Researcher: The target is a DUF4406 domain-containing protein: MRIYISGKMTGLDKKEYVGKFNAAEKRLRGEGYEVINPVTVDAYGLDYEKSMAIDLILLESCDGIYMLDNWKESKGARIERNHAMSMGIIILYENQPVFQKFTDSIRSVTEKITEVAGI

The starting antibody Fv, with heavy (H:) and light (L:) chains each numbered sequentially, is: VH: QVQLQQSGPEDVKPGASVKISCKASGYSPTTRGWLFNWVKQSPGKGLEWLAHIARRGRANYNPSLKSRATLTVDKSSSTVYLELRSLTSEDSSVYYCARIESNLYIFALQYWGQGTTVTVSS VL: DIVMTQTPSSLPVSLGDQASISCRSSQSLLELDGDDNLEWYLQKPGQSPKLLIYKASNRFSGVPDRFSGSGSGTDFTLKISRVEAEDLGIYYCFQFSEESSTFGAGTKLELK

Predicted structure:
């Protein structure tokens, strides 16, 4: 399971948003998930449209998107959340249990497969 | 310029099932995400959102129809399907498909099909 | 679930009148910088619905400038500065969310 971290960068000090993104990455990796942290793309200093294009491609490689609690204040995070919805990527929120959300999704699929197979 | 073409009208009996389609044409090869929506309009009534399905097949349903409806997608043909089961006369309606495309500017139902009339009569 | 309440249900007008249609949501639709997750659609007689306004106030391509959307949070208004015959039909407000979406009940704009 791979998770993309999404949240506010524009309008925050670099130290602040890098700290928030890296803390979220540490939490998610500690729960056993692979993580894509877009702070690396920000470091290239690309213009907004190029950065967003790369970020959306990276998001498309993920099973979930993890929305930091400031996401509504970020146009980029709202675009990423909309894109996740259009792709069928699971939307997760910083104030929610990530493991329970994925577990409930996996259980539903497993029960459906077991029912079809007649087990 | 995406155009949505829906399947033709259906006349069915109560208790039957119907499967209607919505095919997108005039696609953009760079479109990577889209959300197909199904919208019901009963005779003389307003619009009711029924369900949507994402490109990877993840679907969400209006709670009133979740157990009787199934959405599926065929990415190779850019076609989505709505299957309605255990039909009653209350399901007699026009069913529209409408599509959101993911982009940097607009996330709204820009493209609408022509509608598919389903008539349930004994 | 978000409830969308439209008023009035019917709006009789003469051509050239100003028209005003209200939409109220049960929860705030506010996003960043006054952008609200609210859309307006017009369904003309015998036609499919068409997008008029997105993010509460942005006119979709090809929509005449006599249409304007306003409001924020829970209260939204669509105004038509001078009603023309082609504007007649049923107007719907709409909100979408990741798991469900809701139309208002509609407002029929019709001649007196």
């Amino acid at each position: 399971m791979r998770i993309y971290i999404s949240g506010k960068m524009t309008g925050l000090d670099k130290k602040e948003y890098v700290g928030k993104f890296n803390a979220a990455e540490k939490r998610l990796r500690g729960e056993g998930y692979e993580v894509i942290n877009p702070v690396t793309v920000d470091a290239y200093g690309l213009d907004y449209e190029k950065s967003m294009a790369i970020d959306l491609i990276l998001l498309e490689s993920c099973d979930g998107i993890y929305m930091l609690d400031n996401w509504k204040e970020s146009k980029g995070a709202r675009i990423e959340r909309n894109h996740a919805m259009s792709m069928g990527i699971i939307i997760l929120y910083e104030n929610q249990p990530v493991f329970q959300k994925f577990t409930d999704s996996i259980r539903s699929v497993t029960e459906k497969i077991t029912e079809v197979a007649g087990i | 310029q995406v155009q949505l073409q829906q399947s033709g009208p259906e006349d069915v009996k109560p208790g039957a099932s119907v499967k209607i389609s919505c095919k997108a044409s005039g696609y953009s090869p760079t479109t990577r995400g889209w959300l197909f929506n199904w919208v019901k309009q009963s005779p003389g009534k307003g619009l009711e959102w029924l369900a949507h399905i994402a490109r990877r097949g993840r679907a969400n349903y209006n709670p009133s129809l979740k157990s009787r409806a199934t959405l599926t997608v065929d990415k190779s043909s850019s076609t989505v399907y709505l299957e309605l089961r255990s039909l009653t006369s209350e399901d007699s309606s026009v069913y529209y498909c409408a599509r959101i495309e993911s982009n940097l500017y607009i996330f709204a139902l820009q493209y609408w099909g022509q509608g598919t009339t389903v008539t349930v009569s004994s | 679930d978000i409830v969308m309440t439209q008023t009035p249900s019917s709006l009789p007008v003469s051509l050239g009148d100003q028209a005003s249609i209200s939409c109220r949501s049960s929860q705030s639709l506010l996003e960043l910088d006054g952008d609200d997750n609210l859309e307006w659609y017009l369904q003309k007689p015998g036609q499919s619905p068409k997008l008029l306004i997105y993010k509460a106030s942005n006119r979709f391509s090809g929509v005449p400038d006599r249409f304007s959307g306003s409001g924020s949070g829970t209260d939204f208004t669509l105004k038509i500065s001078r009603v023309e015959a082609e504007d007649l039909g049923i107007y719907y407000c709409f909100q979408f969310s990741e798991e469900s979406s809701t139309f208002g009940a509609g407002t029929k704009l019709e001649l007196k």

Modeller: All structures and outcomes here are model predictions, and none has been tested experimentally.

Researcher: With the starting design as the template, what do H:L104Q and L:E98D do?

Modeller: They are predicted to be harmless. In CDR-H3, glutamine keeps leucine's contact with target Ile79 but loses Met52. In CDR-L3, the shorter aspartate preserves the salt bridge to target Arg81, the hydrogen bond to Tyr93 and the packing on Ile91, so either acid seems to suit this site. The template stays.

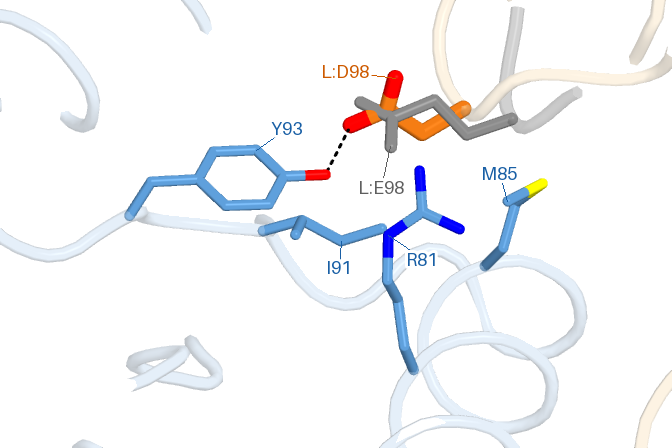
L:E98D beside target Arg81, Met85, Ile91 and Tyr93, with the old side chain gray, the new one orange and the target blue. In every panel, a dashed line is a polar contact in that particular model; the discussion ignores those that don't recur across predictions.

Researcher: What about H:L35H with L:L32A?

Modeller: Computed binding goes down sharply, and no reliable pose emerges. In the template, H:Leu35 of CDR-H1 rests on target Met85, and L:Leu32 of CDR-L1 on Glu73. Histidine brings polarity to a hydrophobic contact and alanine removes bulk, so either could be responsible.

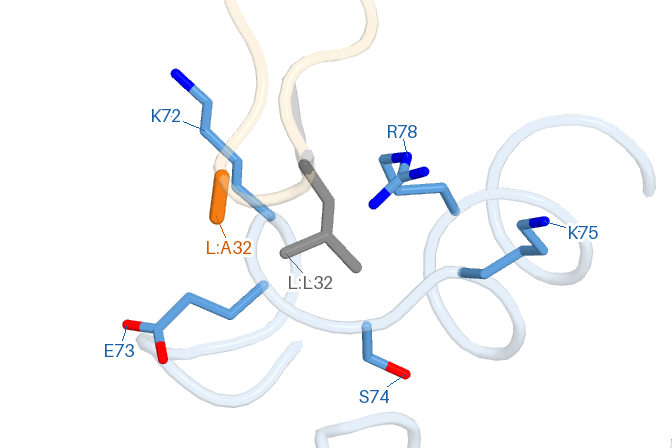
L:L32A overlaid on the template's pose, near target Lys72, Glu73 and Arg78.

Researcher: And H:G33V with H:R56I?

Modeller: This design is predicted to bind far worse, with no dependable placement on the target. H:Gly33 grazes target His83, Ser86 and Met87, where valine may not fit. H:Arg56, in CDR-H2, hydrogen-bonds to the backbone of target Glu60 and Cys62 and lies against Met87 and Ile89. Isoleucine has no side-chain donors for such bonds.

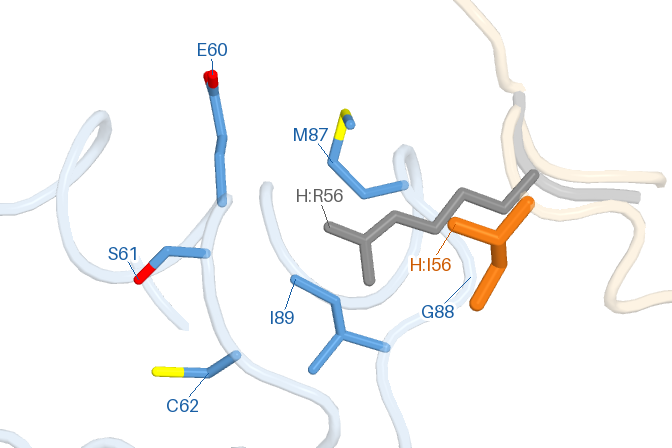
H:R56I overlaid on the template's pose, near target Glu60, Cys62, Met87 and Ile89.

Researcher: How do H:F107G and L:L32I fare?

Modeller: They come out far behind in the prediction, and the pose becomes uncertain. Glycine removes the CDR-H3 ring that covers Asn82, Met85 and Ser86 on a target helix. That seems a larger disturbance than reshaping the leucine beside target Glu73, though the effects cannot be separated.

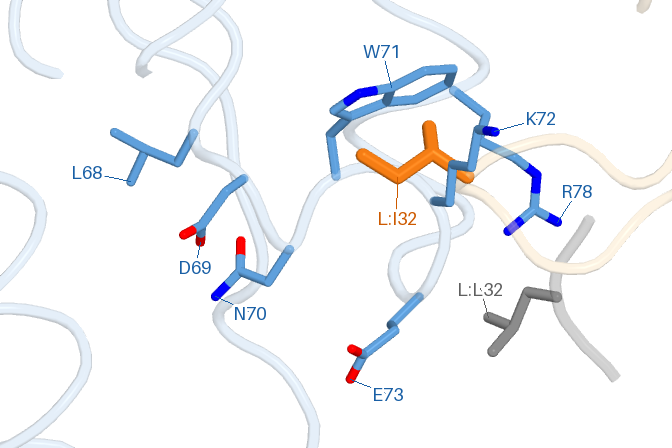
L:L32I overlaid on the template's pose, near target Lys72, Glu73 and Arg78.

Researcher: Suppose the substitutions are H:G33D and H:L35Q.

Modeller: They are expected to hurt badly, leaving no trustworthy pose. Aspartate adds bulk and charge where glycine sits close to the target, while glutamine puts an amide in place of the leucine against target Met85. As with valine and histidine earlier, crowding or a poorer hydrophobic match could explain it.

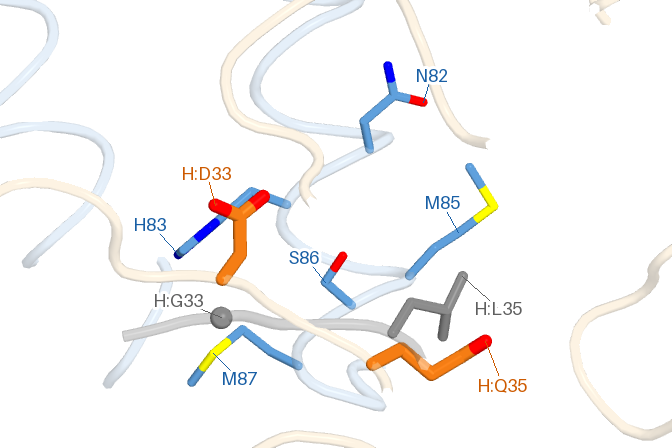
H:G33D and H:L35Q with target Asn82, His83, Met85, Ser86 and Met87.

Researcher: What happens with H:W34Y and L:F96Y?

Modeller: Computed binding is about unchanged, so the template stays. H:Trp34 makes a backbone hydrogen bond with target Ser86, which the tyrosine only brushes. In CDR-L3, L:Phe96 is marginally in touch with target Asn82, whereas tyrosine hydrogen-bonds to it and leans on Met85. The gain may offset the loss.

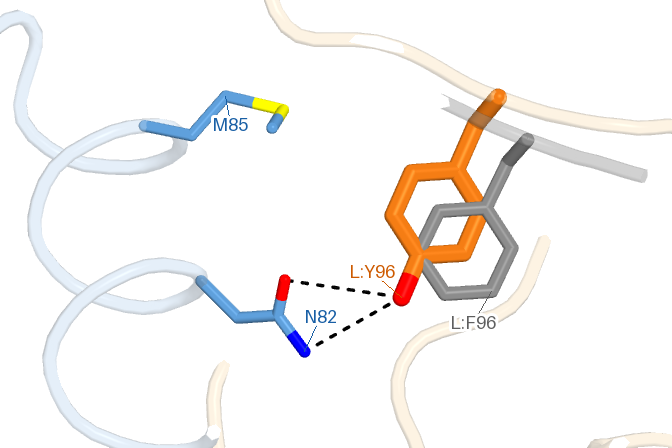
L:F96Y beside target Asn82 and Met85.

Researcher: And H:S102N with H:Y105D, both in CDR-H3?

Modeller: The pair is predicted to be harmless and is not carried forward. Asparagine keeps serine's hydrogen bond to target His83, though not its packing. Aspartate gives up tyrosine's hydrogen bond to target Glu49, while H:Leu104 picks up target Leu56. The Glu49 bond looks dispensable.

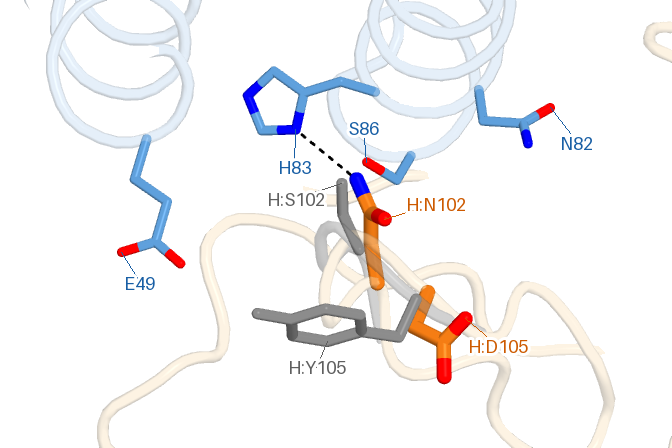
H:S102N and H:Y105D with target Glu49, Asn82, His83 and Ser86.

Researcher: What do H:S102H and L:L32H give?

Modeller: They come out level in the prediction, leaving the template in place. H:His102 both hydrogen-bonds to and packs against target His83, as serine does. L:His32 keeps leucine's contact with target Glu73 and also reaches Arg78, so this position apparently need not be purely hydrophobic.

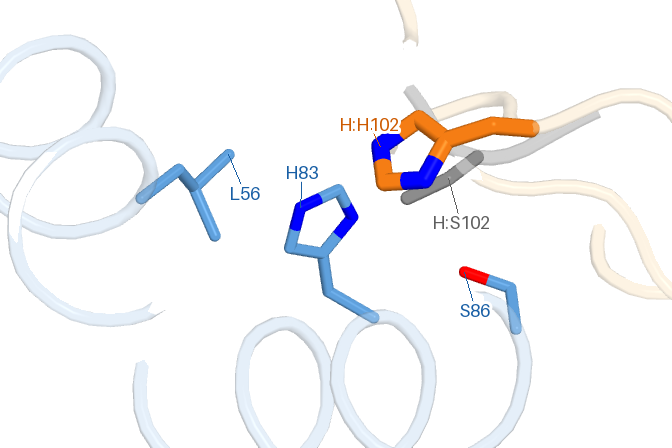
H:S102H beside target Leu56, His83 and Ser86.

Researcher: How about H:R55K with H:F107Y?

Modeller: The design is predicted to bind much worse. Lysine retains arginine's backbone bond with target Ser86 and its packing on Met87. Tyrosine hydrogen-bonds to the backbone of target Asn82 but loses phenylalanine's contacts with Met85 and Ser86. The bond from H:Trp34 to target Ser86 and the salt bridge from L:Asp35 to target Arg78 also disappear. The added hydroxyl may shift the ring and unsettle the fit.

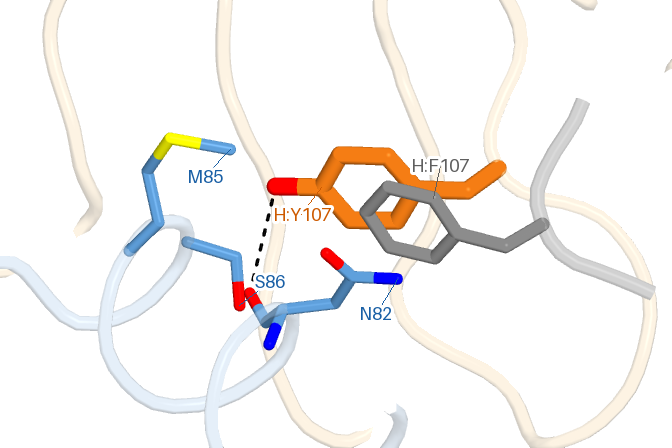
H:F107Y beside target Asn82, Met85 and Ser86.

Researcher: And H:W34T with H:R55W?

Modeller: They are predicted to be harmful. H:Trp55 keeps arginine's contacts with target Ser86 and Met87. H:Thr34 loses the backbone bond to Ser86, and H:Phe107 comes away from that serine too. H:Tyr34 lacked the same bond in a harmless design, so that loss alone is an incomplete explanation.

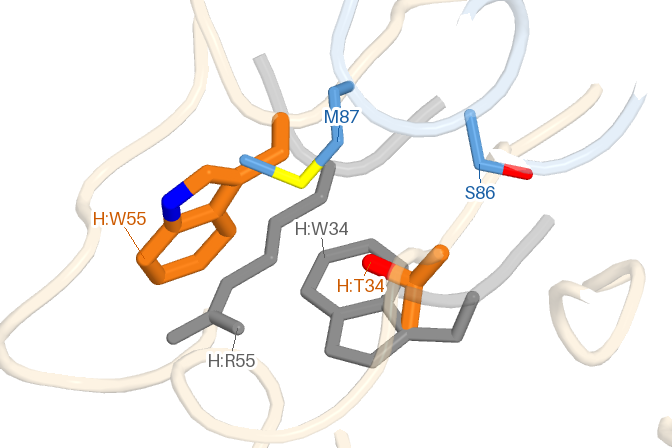
H:R55W and H:W34T beside target Ser86 and Met87.

Researcher: What is the effect of H:A59T and L:S97G?

Modeller: Computed binding goes up, and this design becomes the template. Neither alanine nor threonine at this CDR-H2 position contacts the target consistently, and glycine in CDR-L3 gives up serine's faint touch on target Met85. The contacts do not explain the gain, although a change in loop shape might.

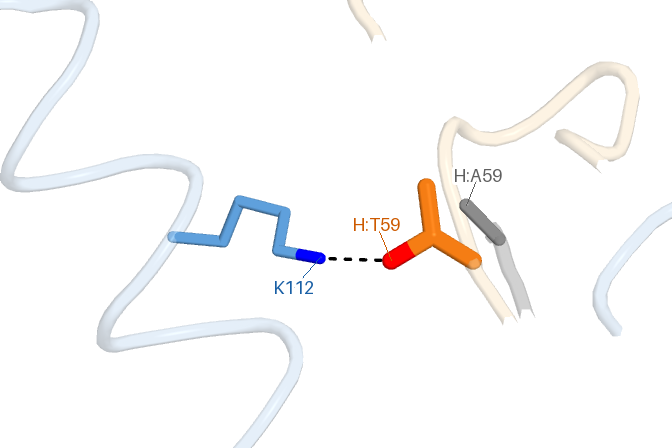
H:A59T with target Lys112.

Researcher: On that template, what do H:R32G and H:F107L do?

Modeller: They are expected to hurt. Glycine removes the packing and salt bridge between H:Arg32 and target Glu60, and merely skims Met87. Leucine still meets target Asn82 and Met85 but misses Ser86, which phenylalanine covers. Lost charge pairing and reduced coverage could both contribute.

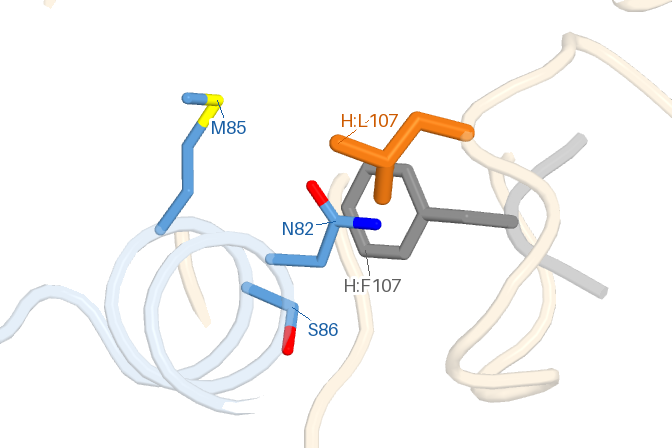
H:F107L beside target Asn82, Met85 and Ser86.

Researcher: And L:D33Q with L:D35E, in CDR-L1?

Modeller: This design is predicted to bind better and becomes the template. Beforehand, both aspartates form salt bridges with target Arg78. Afterwards, L:Gln33 has no lasting contact and L:Glu31 loses its own bridge to that arginine, but the longer L:Glu35 keeps the pairing. H:Leu35 also regains its packing on target Met85. A well-placed acid may serve better than a cluster of mutually repelling ones, though neither substitution can be credited alone.

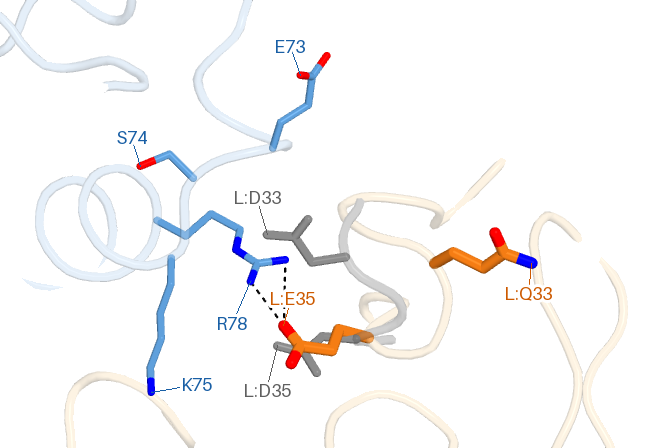
L:D35E and L:D33Q with target Glu73, Ser74, Lys75 and Arg78.

Researcher: What about H:S102N with H:L104Y?

Modeller: It comes out behind in the prediction. H:Ser102 has no persistent contact in this template, and asparagine adds hydrogen bonds to target His83 and Ser86. Tyrosine keeps leucine's packing on target Leu56 and Ile79 but loses His83 and the backbone bond to Asn82. H:Tyr105 leaves target Lys75 and Ile79, and H:Leu35 leaves Met85. The bulkier ring may displace the loop.

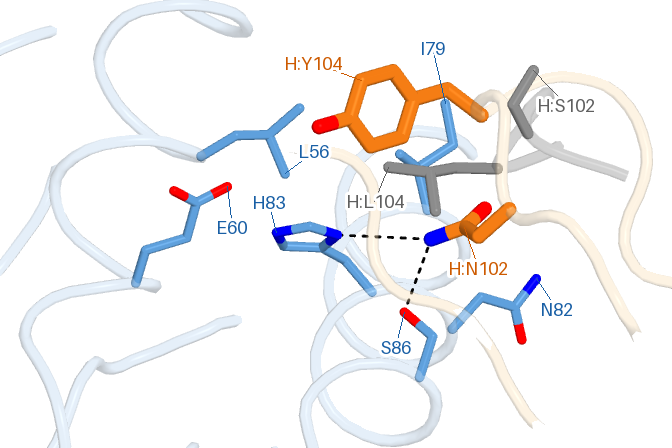
H:L104Y and H:S102N with target Leu56, Ile79, Asn82, His83 and Ser86.

Researcher: And H:A54S with H:S102N?

Modeller: Computed binding goes down. H:Ala54 lies lightly along target Met85 to Gly88, and serine adds a hydrogen bond to the Gly88 backbone. H:Asn102 gains a bond to target His83. However, H:Leu104 loses target Leu56 and Ile79, and H:Leu35 loses Met85. The new polar contacts seem not to repay the lost hydrophobic packing. Since H:S102N appears in a harmless design on the starting template, its share is unclear.

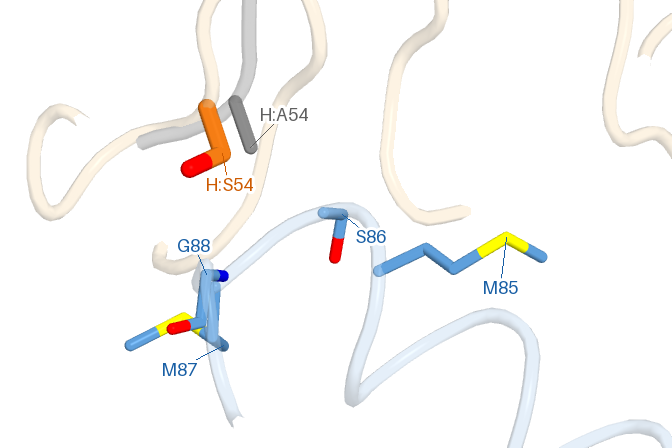
H:A54S beside target Met85, Ser86, Met87 and Gly88.

Researcher: Which design is best overall?

Modeller: The one carrying H:A59T, L:S97G, L:D33Q and L:D35E. It is predicted to bind far better than the start, with a confidently modelled interface. Its sequence is: VH: QVQLQQSGPEDVKPGASVKISCKASGYSPTTRGWLFNWVKQSPGKGLEWLAHIARRGRTNYNPSLKSRATLTVDKSSSTVYLELRSLTSEDSSVYYCARIESNLYIFALQYWGQGTTVTVSS VL: DIVMTQTPSSLPVSLGDQASISCRSSQSLLELQGEDNLEWYLQKPGQSPKLLIYKASNRFSGVPDRFSGSGSGTDFTLKISRVEAEDLGIYYCFQFGEESSTFGAGTKLELK

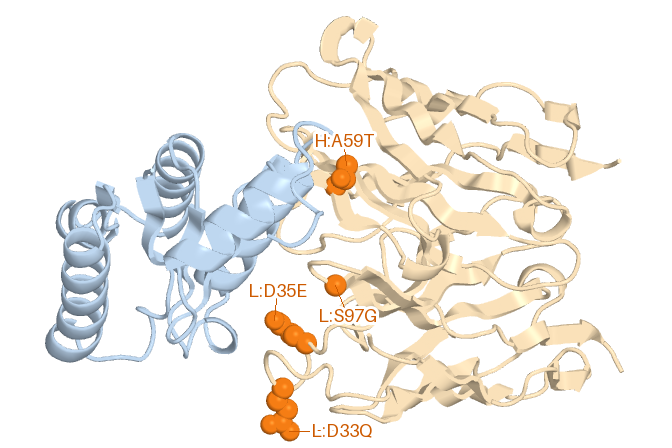
The whole final complex, with the target pale blue, the binder pale orange and side chains that differ from the start as orange spheres.

Researcher: What does this target want from a binder?

Modeller: The predictions favor close hydrophobic packing along the target helix from Ile79 to Met87. H:Phe107 covers Asn82, Met85 and Ser86, H:Leu35 meets Met85, and H:Leu104 spans Leu56, Ile79 and His83. Next to them, H:Trp34, H:Arg55 and H:Arg56 pair their backbones with target Ser86 and Met87, and H:Gly33 probably needs to stay small.

Around that core, they favor complementary charges and hydrogen bonds. H:Arg32 and H:Arg56 face target Glu60 and the nearby backbone, while L:Glu35, L:Glu98 and L:Glu99 meet target Arg78, Arg81 and Lys101, respectively. Aspartate also appears acceptable at L:98, and not every acid near Arg78 seems necessary.

They argue against replacing H:Phe107, enlarging H:Gly33, making H:Leu35 polar, or trading core packing for extra hydrogen bonds. Because the substitutions all come in pairs, each single-position preference remains an inference.